# Side-chain replacements in a minibinder against a PIN family protein

A lone methionine, set in a loop, distinguished this site, which otherwise combined acidic residues with a largely helical patch of hydrophobic and charged side chains. The target was a putative PIN family toxin component of a toxin-antitoxin system from Candidatus Curtissbacteria.

Target sequence: MRVILDANIIIGFLLTKGYIISSIFDYWENNRFTLLISNDILDEYRFILDRLIELKMIDKYKANTLLRIINKKAVKINVASKFNASPDRKDNRYLECGKDGKANYLVTRDKGDLLFMKNFKYTKIISASELLEILKGLDYTG

Starting 64-residue binder: MEDEEEDEKELKELMKVFRKELREGIMSRSARIIAKAALGKVKSESNIAEAVEILKKLEEFLLS

Predicted structure:
Amino acid sequence: MRVILDANIIIGFLLTKGYIISSIFDYWENNRFTLLISNDILDEYRFILDRLIELKMIDKYKANTLLRIINKKAVKINVASKFNASPDRKDNRYLECGKDGKANYLVTRDKGDLLFMKNFKYTKIISASELLEILKGLDYTG
Amino acid sequence: MEDEEEDEKELKELMKVFRKELREGIMSRSARIIAKAALGKVKSESNIAEAVEILKKLEEFLLS
């Protein structure tokens, strides 16, 4: 199962560590899904985390450790297509990675930014709680 | 004492500004994510002066 995580899921792990997001990262640590990234997505993660560190909202060591683990373990997708023409166009870097990486799911906390499509090609756009329910379903043999 | 009351008023004003910007403004996707995280942090922050400082730094970063 191939999954893309929106930056707002990544920062939720460092900010709140709520049950849903912590459980998703546990499933990932145990190889229950494959995290996909691209250079553009990793750049957004770094940019946002650096700003949150500057605002003193998150710990620098924990943020850098998380980025190091992601860079080491996630599968990097070479995105062939890029849409850089409009700043108001929904940020297509996640959709482009989903298309070129054949992602099953793109997970986000803010469906409003991606709401005009529940699906993009073969990628389903879902919430963190929906992903957790899917992962729990795969644990059952019944 | 009076500093805390002034900080509370300033906090409410800053939060109103950022909520408006998130609803209506022209922000990059990354800026929107950072702003939403900061507003969430401020709502749970018991130190009002620290909450104001976070939002003032965010204003300088995103709106300058």
């Amino acid at each position: 199962m191939r999954v893309i995580l929106d930056a707002n899921i990544i920062i939720g792990f460092l900010l709140t560590k709520g049950y849903i997001i912590s459980s998703i990262f546990d499933y990932w640590e145990n190889n229950r899904f494959t995290l996909l990234i691209s250079n553009d997505i990793l750049d957004e993660y770094r940019f946002i985390l650096d700003r949150l560190i500057e605002l003193k909202m998150i710990d620098k060591y924990k943020a850098n450790t998380l980025l190091r683990i992601i860079n080491k373990k996630a599968v990097k997708i070479n995105v062939a297509s890029k849409f850089n023409a409009s700043p108001d166009r929904k940020d297509n870097r996640y959709l482009e990675c989903g298309k070129d990486g054949k992602a099953n799911y793109l997970v986000t906390r803010d469906k409003g930014d991606l709401l005009f499509m529940k699906n993009f090609k073969y990628t389903k756009i879902i919430s963190a709680s929906e992903l957790l329910e899917i992962l729990k379903g795969l644990d059952y043999t019944g | 004492m009076e500093d805390e009351e002034e900080d509370e008023k300033e906090l409410k004003e800053l939060m109103k500004v950022f909520r408006k910007e998130l609803r209506e403004g022209i922000m990059s996707r990354s800026a929107r994510i950072i702003a939403k995280a900061a507003l969430g942090k401020v709502k749970s922050e018991s130190n009002i002066a620290e909450a104001v400082e976070i939002l003032k730094k965010l204003e300088e970063f995103l709106l300058s």

The binder met the site, including that methionine, Met57, through helices 2 and 3. All structures and outcomes were computed, with nothing measured in a laboratory. Replacements refer to the binder, and each candidate was built on and compared with the baseline, the best design up to that point.

## Ala38Val + Lys57Arg

Versus the baseline, Ala38Val + Lys57Arg was predicted to bind worse. Val38 in helix 2 kept alanine's contact with target Met57. In helix 3, Lys57 had lain near target Lys56, whereas Arg57 only grazed target Leu55, which binder Leu58 no longer touched. The starting design remained the baseline.

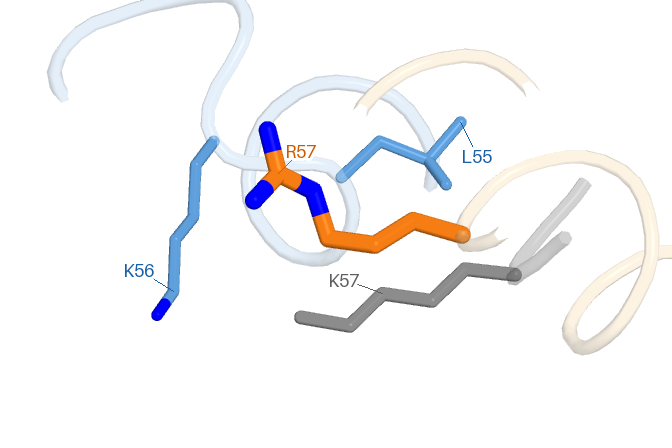
Lys57Arg beside target Leu55 and Lys56, with the old side chain gray, the new one orange and target residues blue. Here and below, any dashes link polar atoms that lie close in one sampled model; the description keeps to bonds found in a majority of the models.

## Arg29Asn + Ser30Leu

Carrying Arg29Asn + Ser30Leu, the binder was expected to bind far less readily, and could not be placed reliably. In helix 2, Arg29 had formed salt bridges with target Asp6 and Glu44, and Ser30 had hydrogen-bonded to Glu44. Short, neutral asparagine and nonpolar leucine plausibly suited this acidic patch poorly.

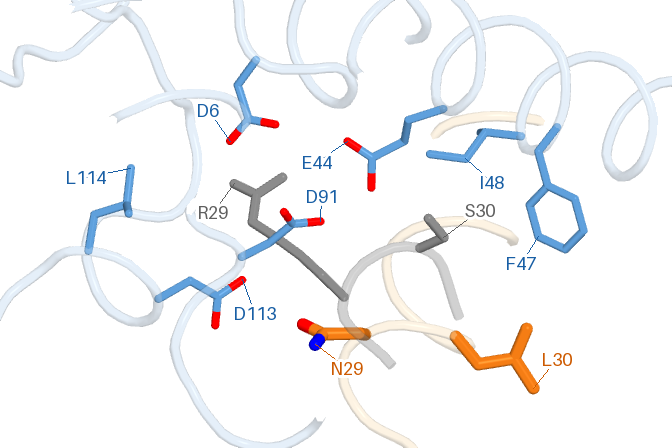
Arg29Asn + Ser30Leu laid onto the earlier pose, near target Asp6, Glu44 and Asp91.

## Ala38Leu + Phe61Trp

The predicted effect of Ala38Leu + Phe61Trp on binding was a large reduction, with no dependable binding geometry. Ala38 had rested against target Met57, and Phe61, in helix 3, against target Arg51. Both replacements added bulk, so either might have crowded the interface.

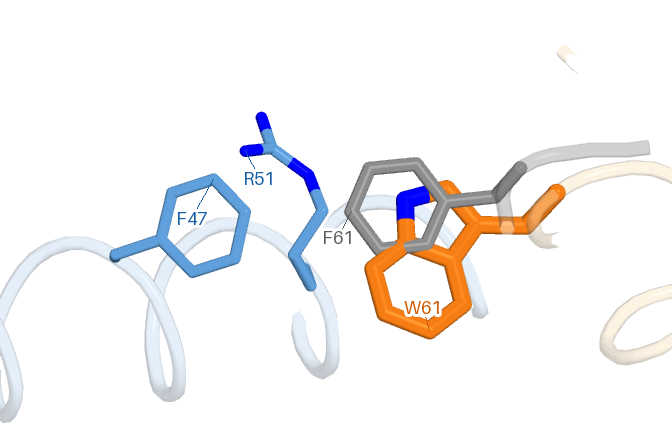
Phe61Trp beside target Phe47 and Arg51.

## Ile33Thr + Lys41Val

Ile33Thr + Lys41Val greatly weakened modelled binding and left the binder's position uncertain. Along helix 2, Ile33 had contacted target Asn8 and Ile48, while Lys41 had reached target Met57. Smaller, polar threonine and short valine may have covered these surfaces less well.

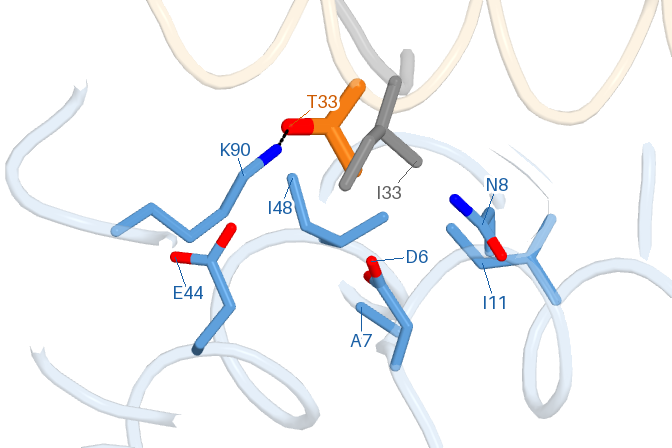
Ile33Thr near target Asn8, Ile11 and Ile48.

## Ser30Glu + Phe61Leu

Put simply, Ser30Glu + Phe61Leu was predicted to make the binder stick more tightly. Glu30 lost serine's hydrogen bond to target Glu44 and brought a like charge near it, but kept contact with Phe47 and Ile48 and gained a salt bridge to Arg93. Leu61 touched target Glu54 and Leu55 as well as Arg51. Either gain could have contributed, and both replacements were carried forward.

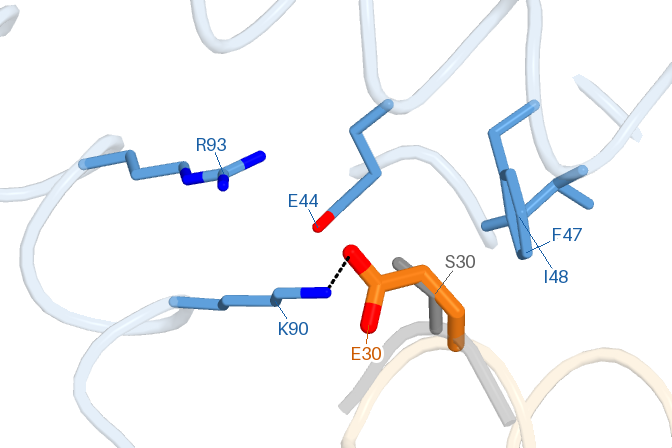
Ser30Glu among target Glu44, Phe47, Ile48 and Arg93.

## Ala31Met + Leu61Met

When the binder took on Ala31Met + Leu61Met, the computed result was improved binding. Position 31 in helix 2 had no consistent target contact before or after, and Met61 kept leucine's partners, target Arg51, Glu54 and Leu55. The contacts did not explain the gain. This candidate became the baseline.

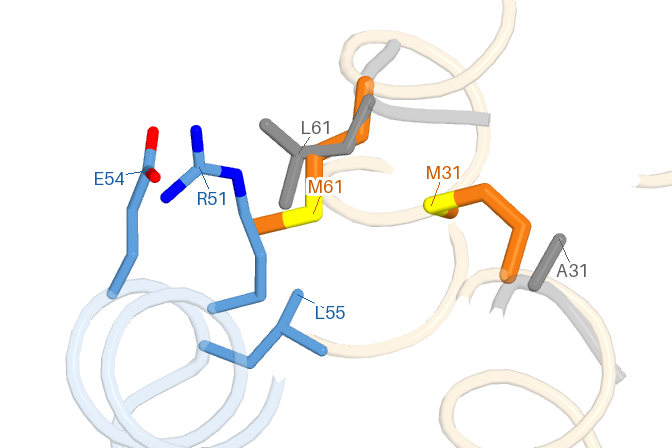
Ala31Met + Leu61Met, with target Arg51, Glu54 and Leu55.

## Lys41Tyr + Glu50Arg

Against the baseline, Lys41Tyr + Glu50Arg was predicted to bind about equally well. Tyr41 preserved the contact with target Met57, suggesting that a ring could stand in for lysine's hydrocarbon stem. In helix 3, Arg50 hydrogen-bonded to the backbone of target Lys56, where glutamate had made no lasting contact. Neither replacement was kept.

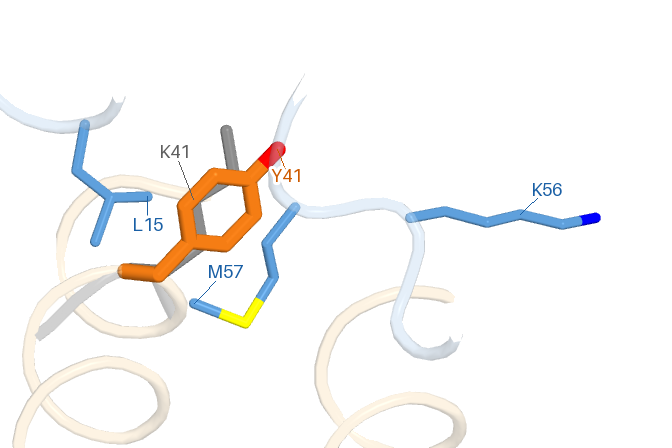
Lys41Tyr near target Leu15, Lys56 and Met57.

## Ile33Val + Ala38Leu

With Ile33Val + Ala38Leu, the modelled binder engaged the target far less readily. Val33 added target Ala7 to Asn8 and Ile48, and Leu38 added target Leu52 to Met57. Elsewhere, binder Lys41 reached target Leu15 and Lys57 bonded to the Leu55 backbone, while Glu30 and Met61 stopped touching target Glu44 and Glu54, respectively. The extra contacts may have reflected a displaced helix rather than a closer fit.

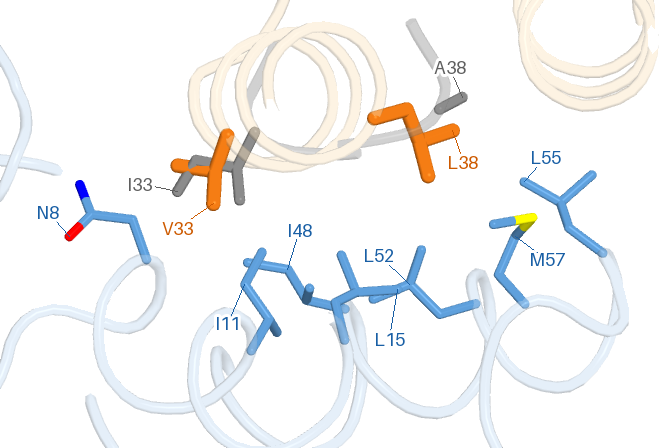
Ile33Val + Ala38Leu against target Asn8, Ile48, Leu52 and Met57.

## Glu21Ser + Glu50Arg

The effect of Glu21Ser + Glu50Arg on predicted binding was essentially neutral, and the baseline stood. Position 21 in helix 1 made no sustained target contact with either residue. Arg50 again bonded to the backbone of target Lys56, again without apparent benefit.

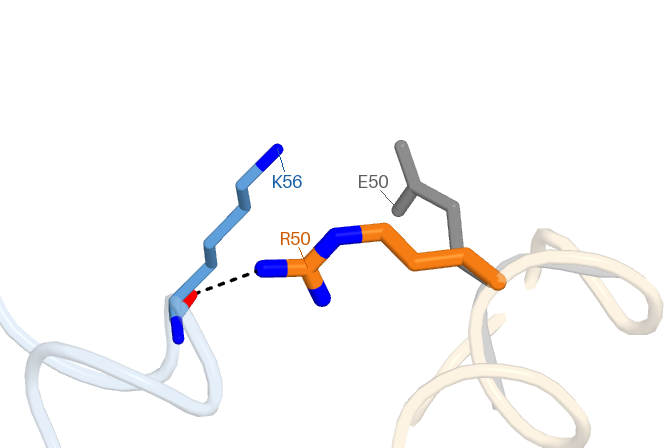
Glu50Arg beside target Lys56.

## Ser46Lys + Glu50Lys

Ser46Lys + Glu50Lys left computed binding much as it was. Loop position 46 gained no contact, Lys50 only brushed target Lys56, and binder Lys57 no longer lay close to that like charge. Charge at these peripheral positions seemed to matter little, and neither replacement was retained.

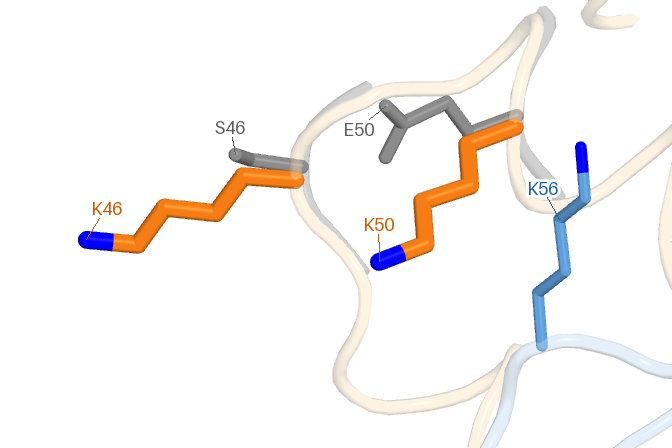
Ser46Lys + Glu50Lys, with target Lys56.

## Ala35Thr + Lys57Arg

In short, Ala35Thr + Lys57Arg made the binder hold more tightly in the prediction. Position 35 in helix 2 had no persistent contact either way. Arg57, though still near the positive charge of target Lys56, now lay against that residue and Leu55 and hydrogen-bonded to the Leu55 backbone. Binder Lys36 also gained a salt bridge to target Asp113. Arginine had accompanied a predicted loss alongside Val38, so any benefit from it probably depended on context. Both replacements entered the baseline.

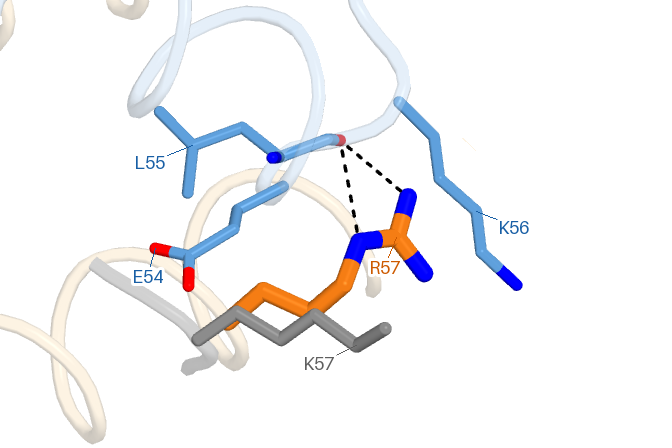
Lys57Arg beside target Glu54, Leu55 and Lys56.

## Val17Tyr + Glu59Arg

Once the binder took on Val17Tyr + Glu59Arg, the predicted result was little change in binding. Neither position, in helices 1 and 3 respectively, engaged the target steadily before or after. Binder Arg29 gained contacts with target Lys90 and Tyr94, while Arg32 and Lys36 lost their salt bridges to the Asp110 and Asp113 patch, suggesting that those bridges were not indispensable. The baseline was unchanged.

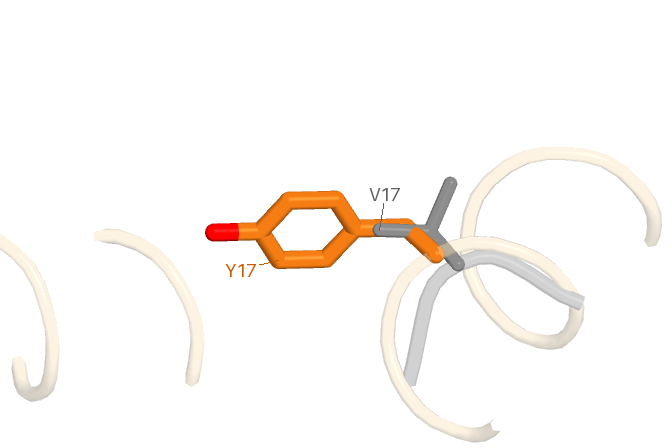
Val17Tyr, with no target residue close enough to be drawn.

## Ala37Pro + Ala38Glu

Relative to the baseline, Ala37Pro + Ala38Glu was predicted to bind far worse, yielding no trustworthy complex. Ala37 had lightly touched target Ile11, Leu15, Leu52 and Met57, and Ala38 had rested on Met57. Proline could have distorted helix 2, while glutamate would have put charge against a hydrophobic surface.

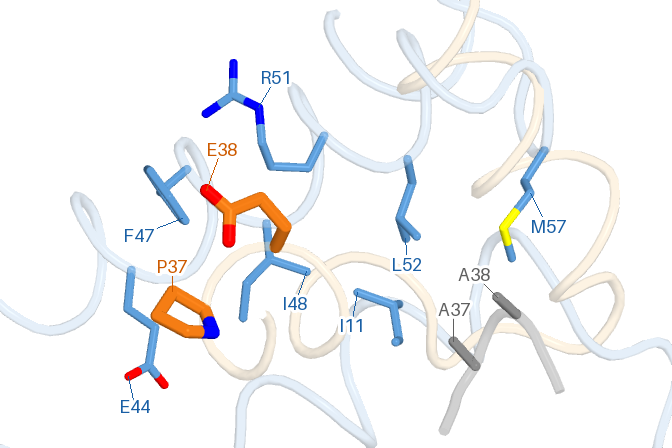
Ala37Pro + Ala38Glu laid onto the earlier pose, near target Ile11, Leu52 and Met57.

## Arg29Ser + Arg57Ile

Bearing Arg29Ser + Arg57Ile, the binder was expected to bind much less readily. Ser29 exchanged salt bridges with target Asp6, Glu44 and Asp91 for a hydrogen bond to Asp88 and contact with Lys90. Ile57 still touched target Leu55 but could not supply arginine's hydrogen bond. Binder Arg32 and Lys36 also lost their bridges, and a new one between binder Glu53 and target Lys56 apparently failed to compensate.

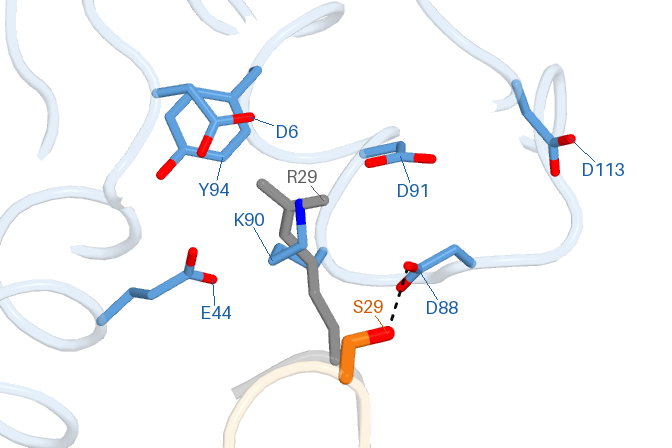
Arg29Ser near target Asp6, Glu44, Asp88, Lys90 and Asp91.

## Arg32Phe + Leu58Met

The computed effect of Arg32Phe + Leu58Met on binding was a steep reduction, with no credible placement. Arg32 in helix 2 had paired with target Asp113, and Leu58 in helix 3 had contacted target Leu55. Because that bridge had been lost before at little cost, phenylalanine's bulk or altered packing at position 58 may have mattered more.

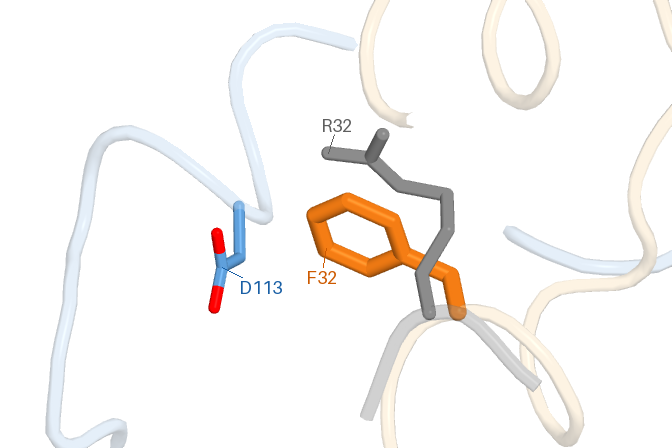
Arg32Phe beside target Asp113.

## Lys41Glu + Arg57Leu

Lys41Glu + Arg57Leu sharply weakened predicted binding, and the complex could not be modelled with confidence. Glu41 put a shorter, acidic side chain where lysine had met target Met57, and Leu57 could not reproduce arginine's bond to the target Leu55 backbone. Either could have been responsible.

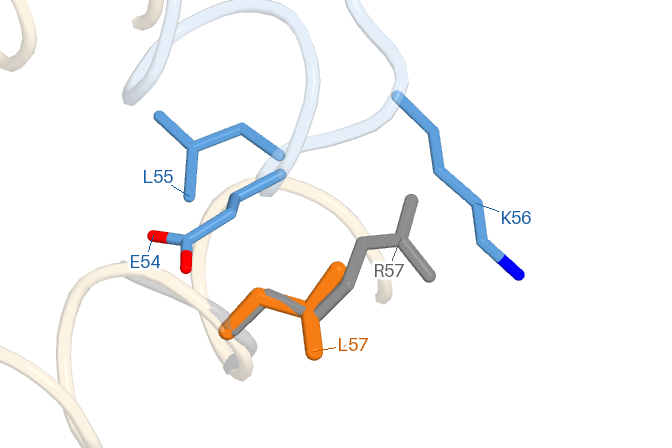
Arg57Leu laid onto the earlier pose, beside target Glu54, Leu55 and Lys56.

## The final design and the target's preferences

The best design carried Ser30Glu + Ala31Met + Ala35Thr + Lys57Arg + Phe61Met. It had a confidently modelled interface and was predicted to bind far better than the start.

Final binder: MEDEEEDEKELKELMKVFRKELREGIMSREMRIITKAALGKVKSESNIAEAVEILKRLEEMLLS

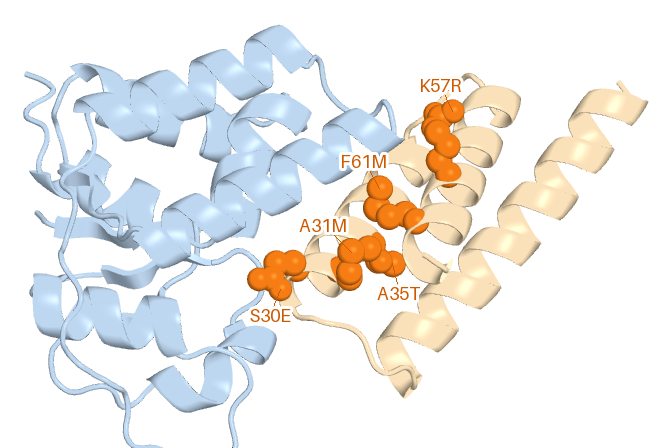
The final complex, with the target pale blue, the binder pale orange and side chains differing from the start as orange spheres.

Since replacements came in pairs, preferences at single positions remained inferences. In binder helix 2, the predictions favored Arg29 against target Asp6, Glu44 and Asp91, Glu30 reaching target Arg93, and basic residues at 32 and 36 facing target Asp113 and Asp110. They favored isoleucines at 33 and 34 over target Ile48, small alanines at 37 and 38, and lysine or tyrosine at 41 against target Met57. In helix 3, the favored set was Ile54 on target Met57, Arg57 and Leu58 at target Leu55, and flexible Met61 across target Arg51, Glu54 and Leu55.

The predictions argued against shortening binder Arg29 or Ile33, enlarging Ala38, and placing proline at 37, phenylalanine at 32, valine or glutamate at 41, a purely hydrophobic residue at 57, or tryptophan at 61.